The starting design is a 76-residue minibinder that lays one of its strands alongside its target, a bacterial YbhB/YbcL family Raf kinase inhibitor-like protein.

Target sequence: MQTIPIEHRHTDVGGKNQSPPLQWTDPPGPTKTFALVCVDPDAPGGDFVHWVVYNLPAETRRLDGGLSREPTLANGSSQGKNDFDQIGYDGPAPPPGKPHHYIFRLYALDTKLNLPAEATREQLEKAMQGHIVGQAELVGVYEHKE

Starting design: QDEEGEMYLIGLKLSDDESYSVAFYQDEDGELIPLIISPMNWNGEPPEYLEEEEMEEFIEENREELLEAVREFEAQ

Co-folded model of the target and the binder:
Amino acid sequence: MQTIPIEHRHTDVGGKNQSPPLQWTDPPGPTKTFALVCVDPDAPGGDFVHWVVYNLPAETRRLDGGLSREPTLANGSSQGKNDFDQIGYDGPAPPPGKPHHYIFRLYALDTKLNLPAEATREQLEKAMQGHIVGQAELVGVYEHKE
Amino acid sequence: QDEEGEMYLIGLKLSDDESYSVAFYQDEDGELIPLIISPMNWNGEPPEYLEEEEMEEFIEENREELLEAVREFEAQ
């Protein structure tokens, strides 16, 4: 089994901590914005949040790799706070022993969300209630070997 | 050994009702190395991951489309 390349792993495991490039298919027709959350559901304490992005414009179909850690991105979208208590993407740093899945969960939303930058995943999920018109996933895998 | 290179997460549409999430990187020799592949849709259902042999077949059948997606990122 191949693993996420070093460019996208957390610096704690020797990586460069860069977000990966992503591209997705056309969303349902009423879509006005997207939100993206990267989670590790295999973490010892349950879902561990690696990346929170929201208010991506409706025409967005891809994100270049290595996005800045700014609360507001060049395309006008916002980045929230992850479970490393940082803004933007932080890569895999699981304990050794087994592979973890890193799920990039995409939400297609029928509205722009009234959230300031630096929102948590919980705040984002609350704001999305009633507005999700589609949900899709892009998935990566990483195992920290001894 | 550590893998080097950029990982791509690509939603690939094969037909009106068939799309896949494809995670892969390109090695030094230009080969596309799959990490994980699963059906992709916008309905929120959990993905069913392809087995390693199925991933190898998927990459071979869809190599040109995946390379085109990579080139679009590189054209920036």

Binder residues L9 and G11 pair backbones with the target's P21–Q23 stretch. The binder's M7 lies against the target's N-terminal segment, its M40–G44 loop reaches target W24 and Q135, and its helical F73 rests near target R62. All structures and effects of mutations here are inferred from computer predictions, not measured.

What happens with G11A and M40F? The binder's G11 pairs with target Q23, while M40 contacts target W24, A136 and L138.

Result: The candidate is predicted to bind more tightly, and both mutations carry forward. A11 keeps the pairing and touches target W24, while F40 adds target T25, L106 and E137. A methyl and an aromatic ring probably fill this largely nonpolar patch better.

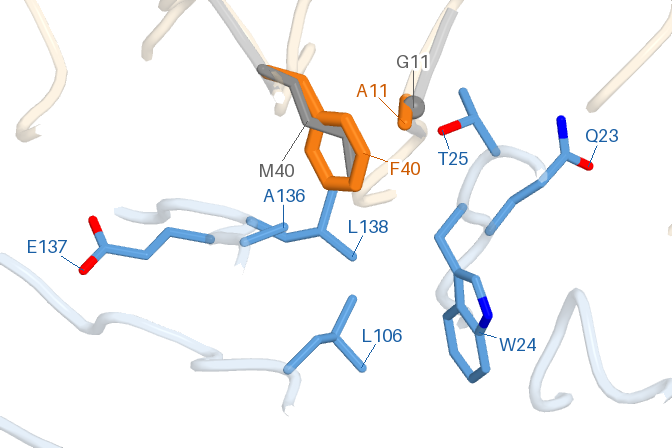
M40F and G11A near target W24, L106 and L138, with old side chains gray, new ones orange and target residues blue. Dashes in these pictures mark polar contacts in a single prediction; the text follows the consensus of the predictions, so the two can differ.

What about M7V with P34E? M7 lies against target I4, P5, H8 and P20, and P34 grazes target Q2.

Result: Predicted binding is far weaker, with no reliable placement on the target. Valine may lack methionine's reach, though replacing proline could also disturb the binder's strand.

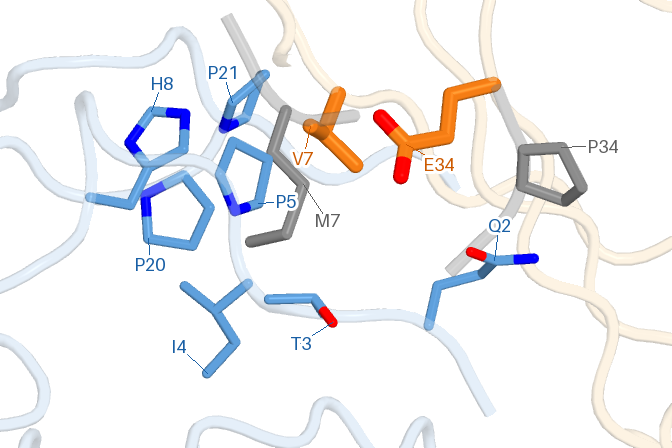
M7V and P34E near target Q2, I4 and H8.

How do L9F, I10E, I36G and F40V fare? L9 sits among target L22, F104 and L138, I10 meets target Q23, I36 covers target V139–V141, and F40 contacts target W24 and L106.

Result: This is a much poorer predicted binder, with no dependable pose. Glycine and valine remove nonpolar surface, while phenylalanine may crowd leucine's site.

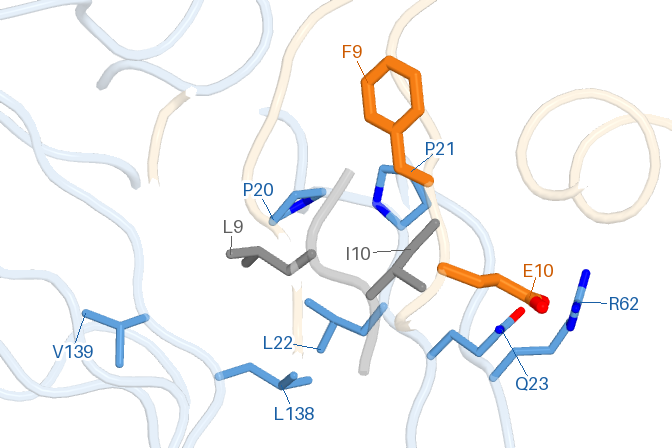
L9F and I10E, overlaid on the earlier pose, near target L22, Q23 and L138.

What follows from M7P and W42F? M7's backbone hydrogen-bonds to target H8. W42 nestles among target P27, P28, F34 and A108, hydrogen-bonding to target T25 and D26.

Result: The predicted effect is strongly negative, and the binder's position becomes uncertain. Proline lacks a backbone NH, and phenylalanine lacks tryptophan's breadth and ring NH, so either could be responsible.

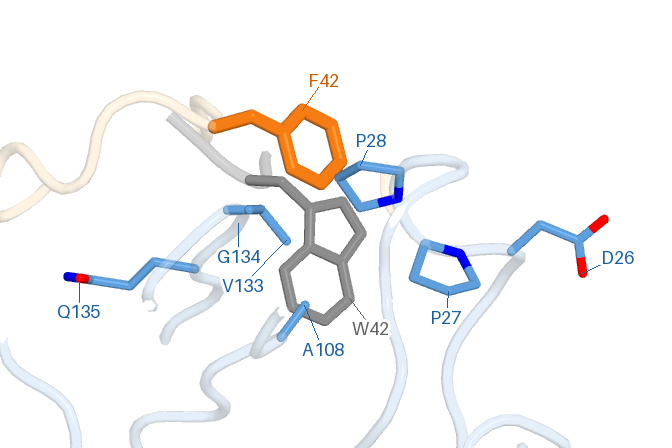
W42F near target D26, P27 and P28.

Consider E6M, M7W, A11V and F40H: what would they do? E6 touches target P21, M7 target I4 and P5, A11 target Q23 and W24, and F40 the patch around target L138.

Result: They are predicted to weaken binding greatly. M6 still touches target P21 and W7 additionally reaches target F104 and G140, but V11 loses the pairing with target Q23 and H40 only skims the surface. Those losses probably outweigh the added contacts.

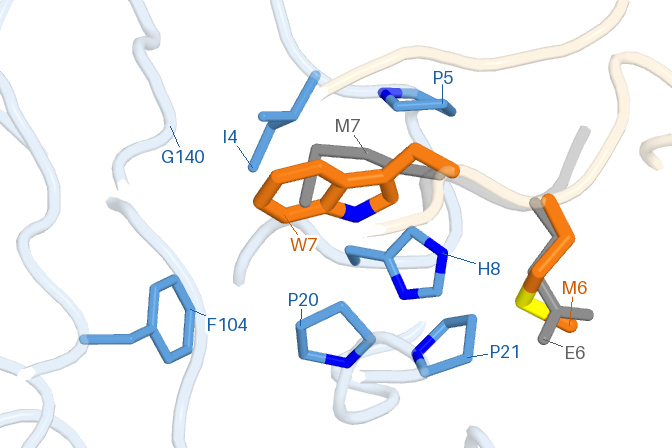
M7W and E6M near target P5, P21 and F104.

Where do S21A and Y25K lead? S21 touches target L138 and hydrogen-bonds to the backbone of target V139, while Y25 rests on target P5.

Result: Binding is predicted to strengthen, making this the best design so far. A21 gives up the hydrogen bond but stays against target L138, and K25 keeps target P5 while hydrogen-bonding to target Q2. Alanine may suit its nonpolar neighbor better, though lysine could equally explain the gain.

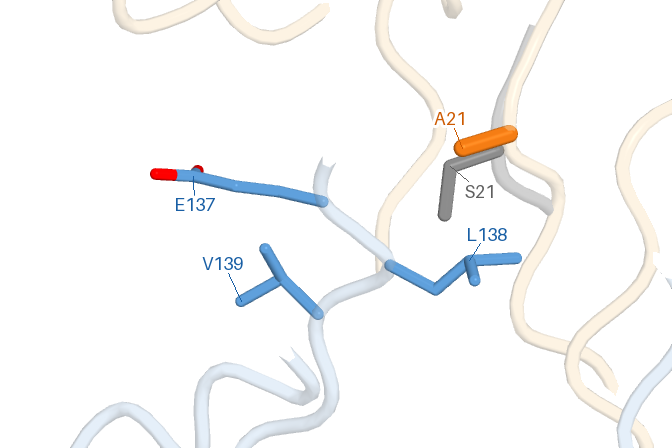
S21A beside target E137, L138 and V139.

What do E3I, A11L, N41M and W42V do? E3 pairs backbones with target I6, A11 touches target W24, N41 brushes target Q135 and A136, and W42 fills the pocket by target P28.

Result: The candidate is predicted to bind much more weakly and has no convincing pose. Valine probably leaves the pocket underfilled, and leucine may be too large at position 11.

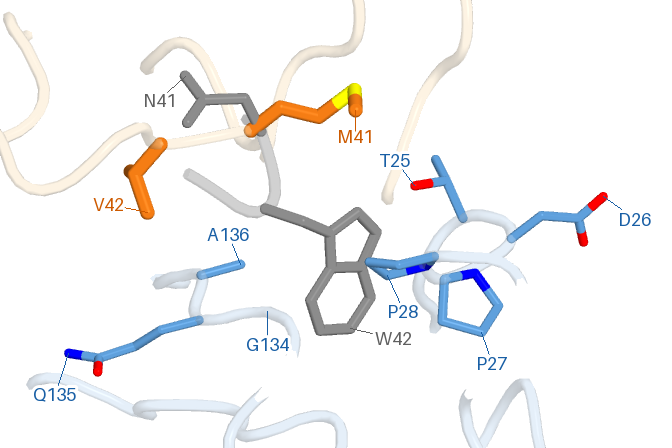
W42V and N41M, overlaid on the earlier pose, near target P28, Q135 and A136.

How about L9T with F40N? L9 contacts target L22 and F104, F40 contacts target L106 and A136, and both touch target L138.

Result: The pair is predicted to weaken binding sharply, leaving no trustworthy complex. Smaller, polar side chains are likely poor partners for these hydrophobic residues.

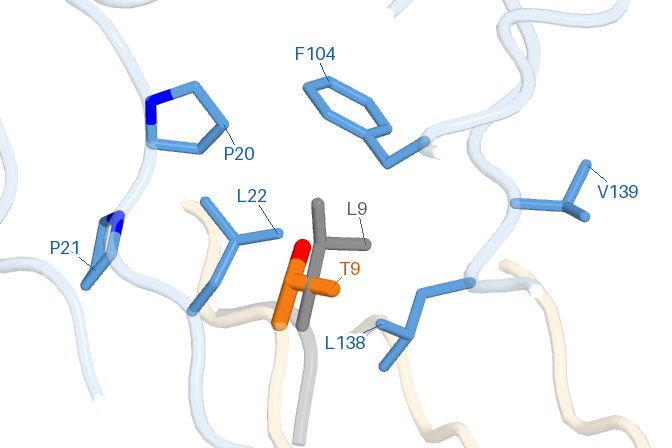
L9T, overlaid on the earlier pose, near target L22, F104 and L138.

What comes of E3A and A69G? E3 pairs backbones with target I6, and the helical A69 lightly touches target Q23.

Result: The predicted effect is negative. A3 merely grazes target P5 and I6, G69 has no lasting contact, and the binder's K25 loses its hydrogen bond to target Q2. The lost pairing may matter, and glycine may loosen the helix.

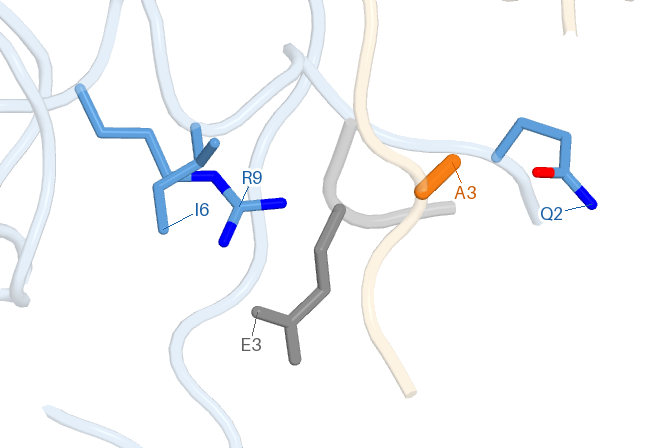
E3A near target Q2, I6 and R9.

How does the design respond to Q1M, S19V, A21R and I36G? Q1 has no regular partner, S19 skims target T25, A21 meets target L138, and I36 covers target V139 and V141.

Result: It becomes a far poorer predicted binder that cannot be placed reliably. Arginine brings bulk and charge against a leucine, while glycine presumably uncovers the valines.

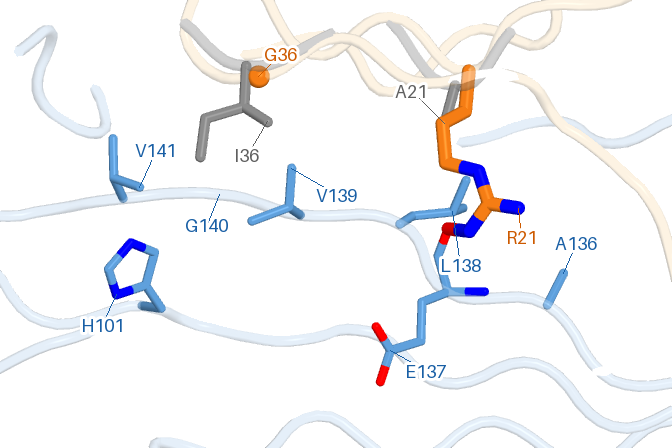
A21R and I36G near target L138, V139 and V141.

What might E4R, M7R, S19W and A21L do? E4 brushes target P5–E7 and S19 target T25, while M7 rests on target I4 and P5, and A21 on target L138.

Result: Predicted binding falls steeply, with no clear pose. Arginine may suit methionine's largely nonpolar site poorly, and the larger residues at 19 and 21 may not fit.

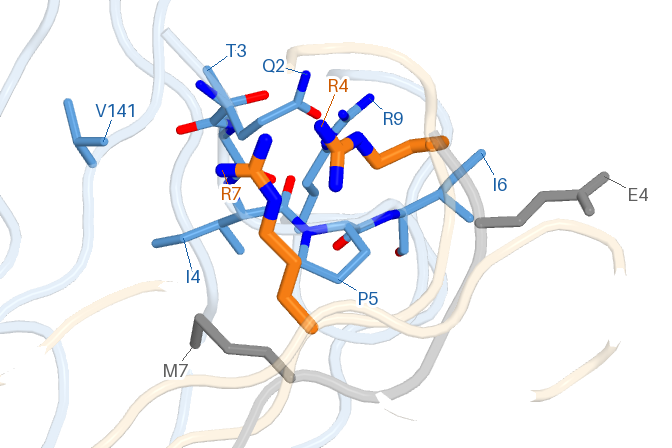
M7R and E4R, overlaid on the earlier pose, near target I4, P5 and R9.

What about A11L, F40Y, G44W and F73Y? A11 touches target W24, F40 contacts target L106, G44 pairs backbones with target Q135, and F73 lies on target P21–Q23 and R62.

Result: The candidate is predicted to bind far more weakly, and its placement is unresolved. Every mutation adds bulk, so crowding is plausible, and glycine's flexibility may matter to the loop.

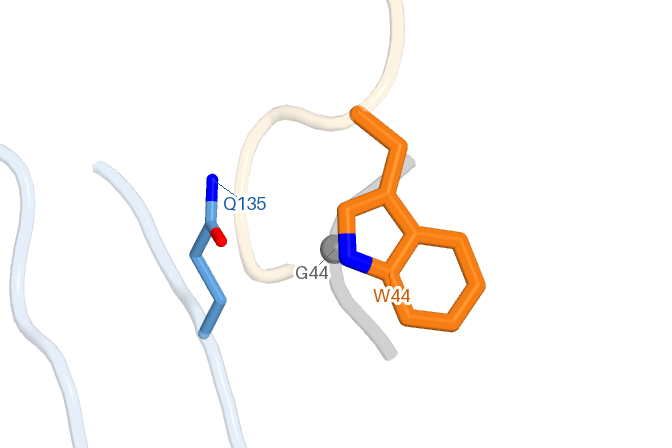
G44W, overlaid on the earlier pose, beside target Q135.

How do L9V and L35Q fare? L9 reaches target L22, F104 and L138, while L35 lies along target Q2–I4.

Result: The predicted effect is heavily negative, with no credible pose. Valine may be too short for leucine's site, although glutamine's part cannot be separated.

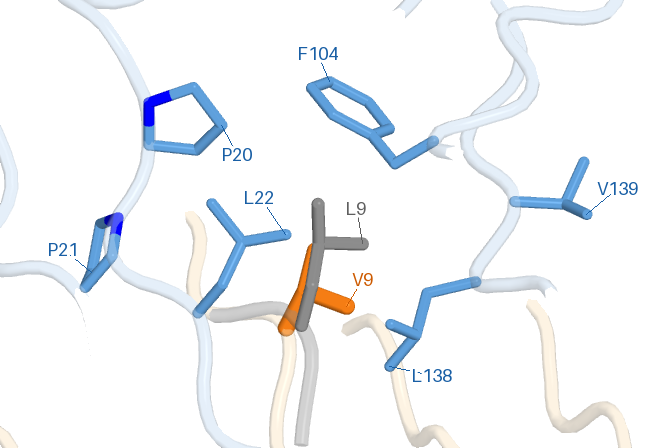
L9V, overlaid on the earlier pose, near target L22, F104 and L138.

What happens with Q26V, I33F, L35S and E65A? I33 touches target Q2, L35 covers target Q2–I4, and neither Q26 nor E65 has a consistent target partner.

Result: This is a better predicted binder, and all four mutations are kept. F33 rests on target Q2, S35 hydrogen-bonds to that residue's backbone, and the binder's P34 now pairs with it too. V26 and A65 still lack steady contacts. Serine may let the target's N-terminus settle closer, so the preceding setback need not reflect polarity at position 35.

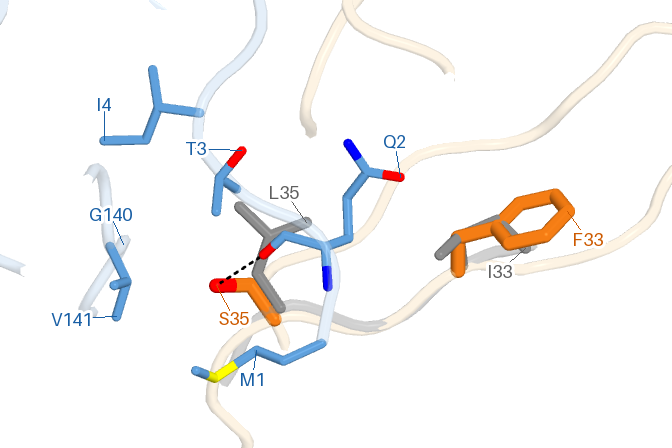
L35S and I33F near target Q2, T3 and I4.

What do Y8I, S19P, A21L and F73Y bring? Y8 contacts target P21, S19 grazes target T25, A21 touches target L138, and F73 spans target P21–Q23 and R62.

Result: They are predicted to weaken binding severely, and no reliable pose emerges. Proline may disrupt the binder's strand, and A21L and F73Y have each appeared in a large setback before.

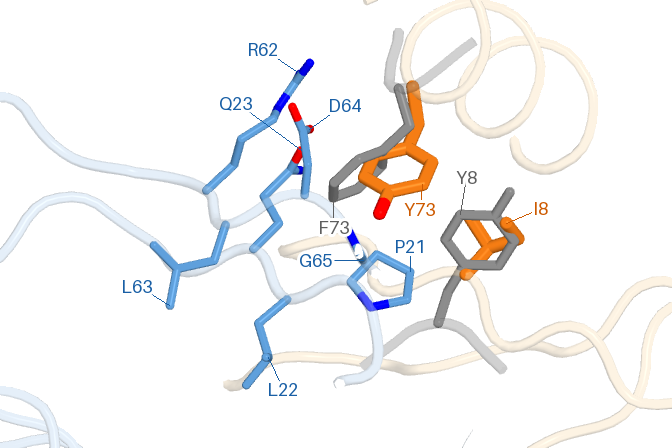
F73Y and Y8I, overlaid on the earlier pose, near target P21, Q23 and R62.

Where do E4Y, A21G, E72R and F73N take the design? E4 skims target P5–E7, A21 meets target L138, E72 forms a salt bridge with target R62, and F73 packs beside it.

Result: The candidate is a much poorer predicted binder, with an uncertain position. Arginine at 72 would face a like charge, while glycine and asparagine remove nonpolar packing.

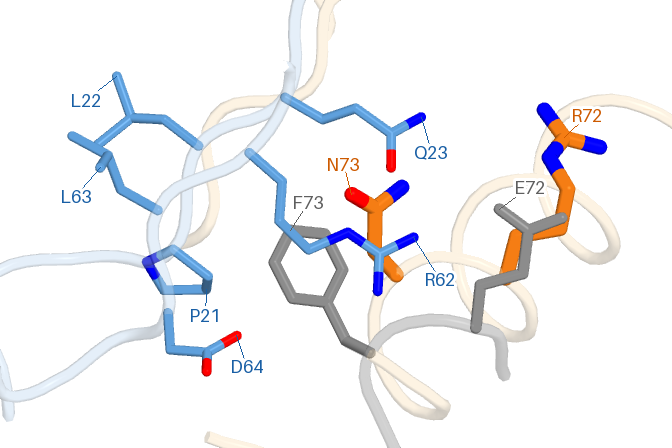
F73N and E72R, overlaid on the earlier pose, near target P21, Q23 and R62.

What of E6K, I36N, F40V and W42F? E6 touches target H8 and P21, I36 target V139 and V141, F40 target W24 and L138, and W42 the pocket by target P28.

Result: The predicted effect is strongly negative, without a dependable complex. Hydrophobic coverage probably shrinks at 36, 40 and 42 together.

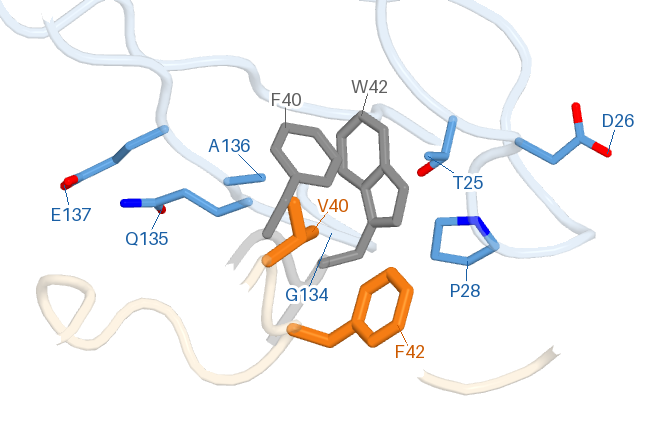
W42F and F40V, overlaid on the earlier pose, near target T25, P28 and A136.

How do L9F, A21F, G44S and Y49Q fare? L9 and A21 both touch target L138, G44 pairs with target Q135, and Y49 rests on target H101 and V139.

Result: Binding is predicted to be far weaker, with no settled pose. The new phenylalanines may compete for space around target L138, and glutamine gives up tyrosine's flat packing face.

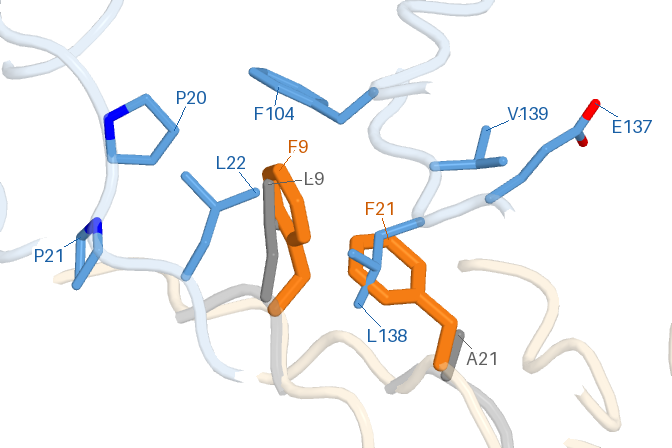
L9F and A21F, overlaid on the earlier pose, near target L22, F104 and L138.

The best design overall carries G11A, S21A, Y25K, Q26V, I33F, L35S, M40F and E65A. It is predicted to bind far more tightly than the start, and its interface is modelled with confidence.

Final design: QDEEGEMYLIALKLSDDESYAVAFKVDEDGELFPSIISPFNWNGEPPEYLEEEEMEEFIEENREALLEAVREFEAQ

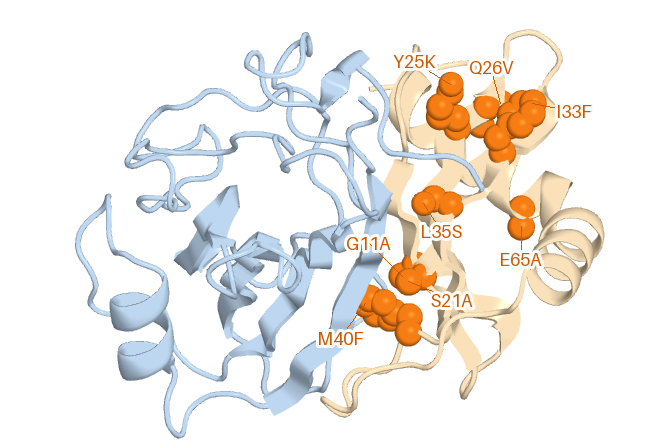
The final complex, with the target pale blue, the binder pale orange and side chains that differ from the start as orange spheres.

What does this target want? Mutations always came in groups, so individual preferences remain inferences. The predictions favor backbone pairing with target P21–Q23 and Q135, supported by well-fitted hydrophobic side chains: leucine at binder position 9 against target L22 and F104, phenylalanine at 40 by target L106 and L138, and tryptophan at 42 by target P28. They also favor retaining the binder's M7, I36 and F73, with acidic E72 facing target R62.

Small residues appear to suit other binder sites: alanine at 11 and 21, glycine at 44, and serine at 35, which joins K25 and F33 around target Q2. The predictions argue against going larger than alanine at 11 or 21, shrinking the hydrophobic anchors or making them polar, enlarging L9, and breaking the backbone pairing.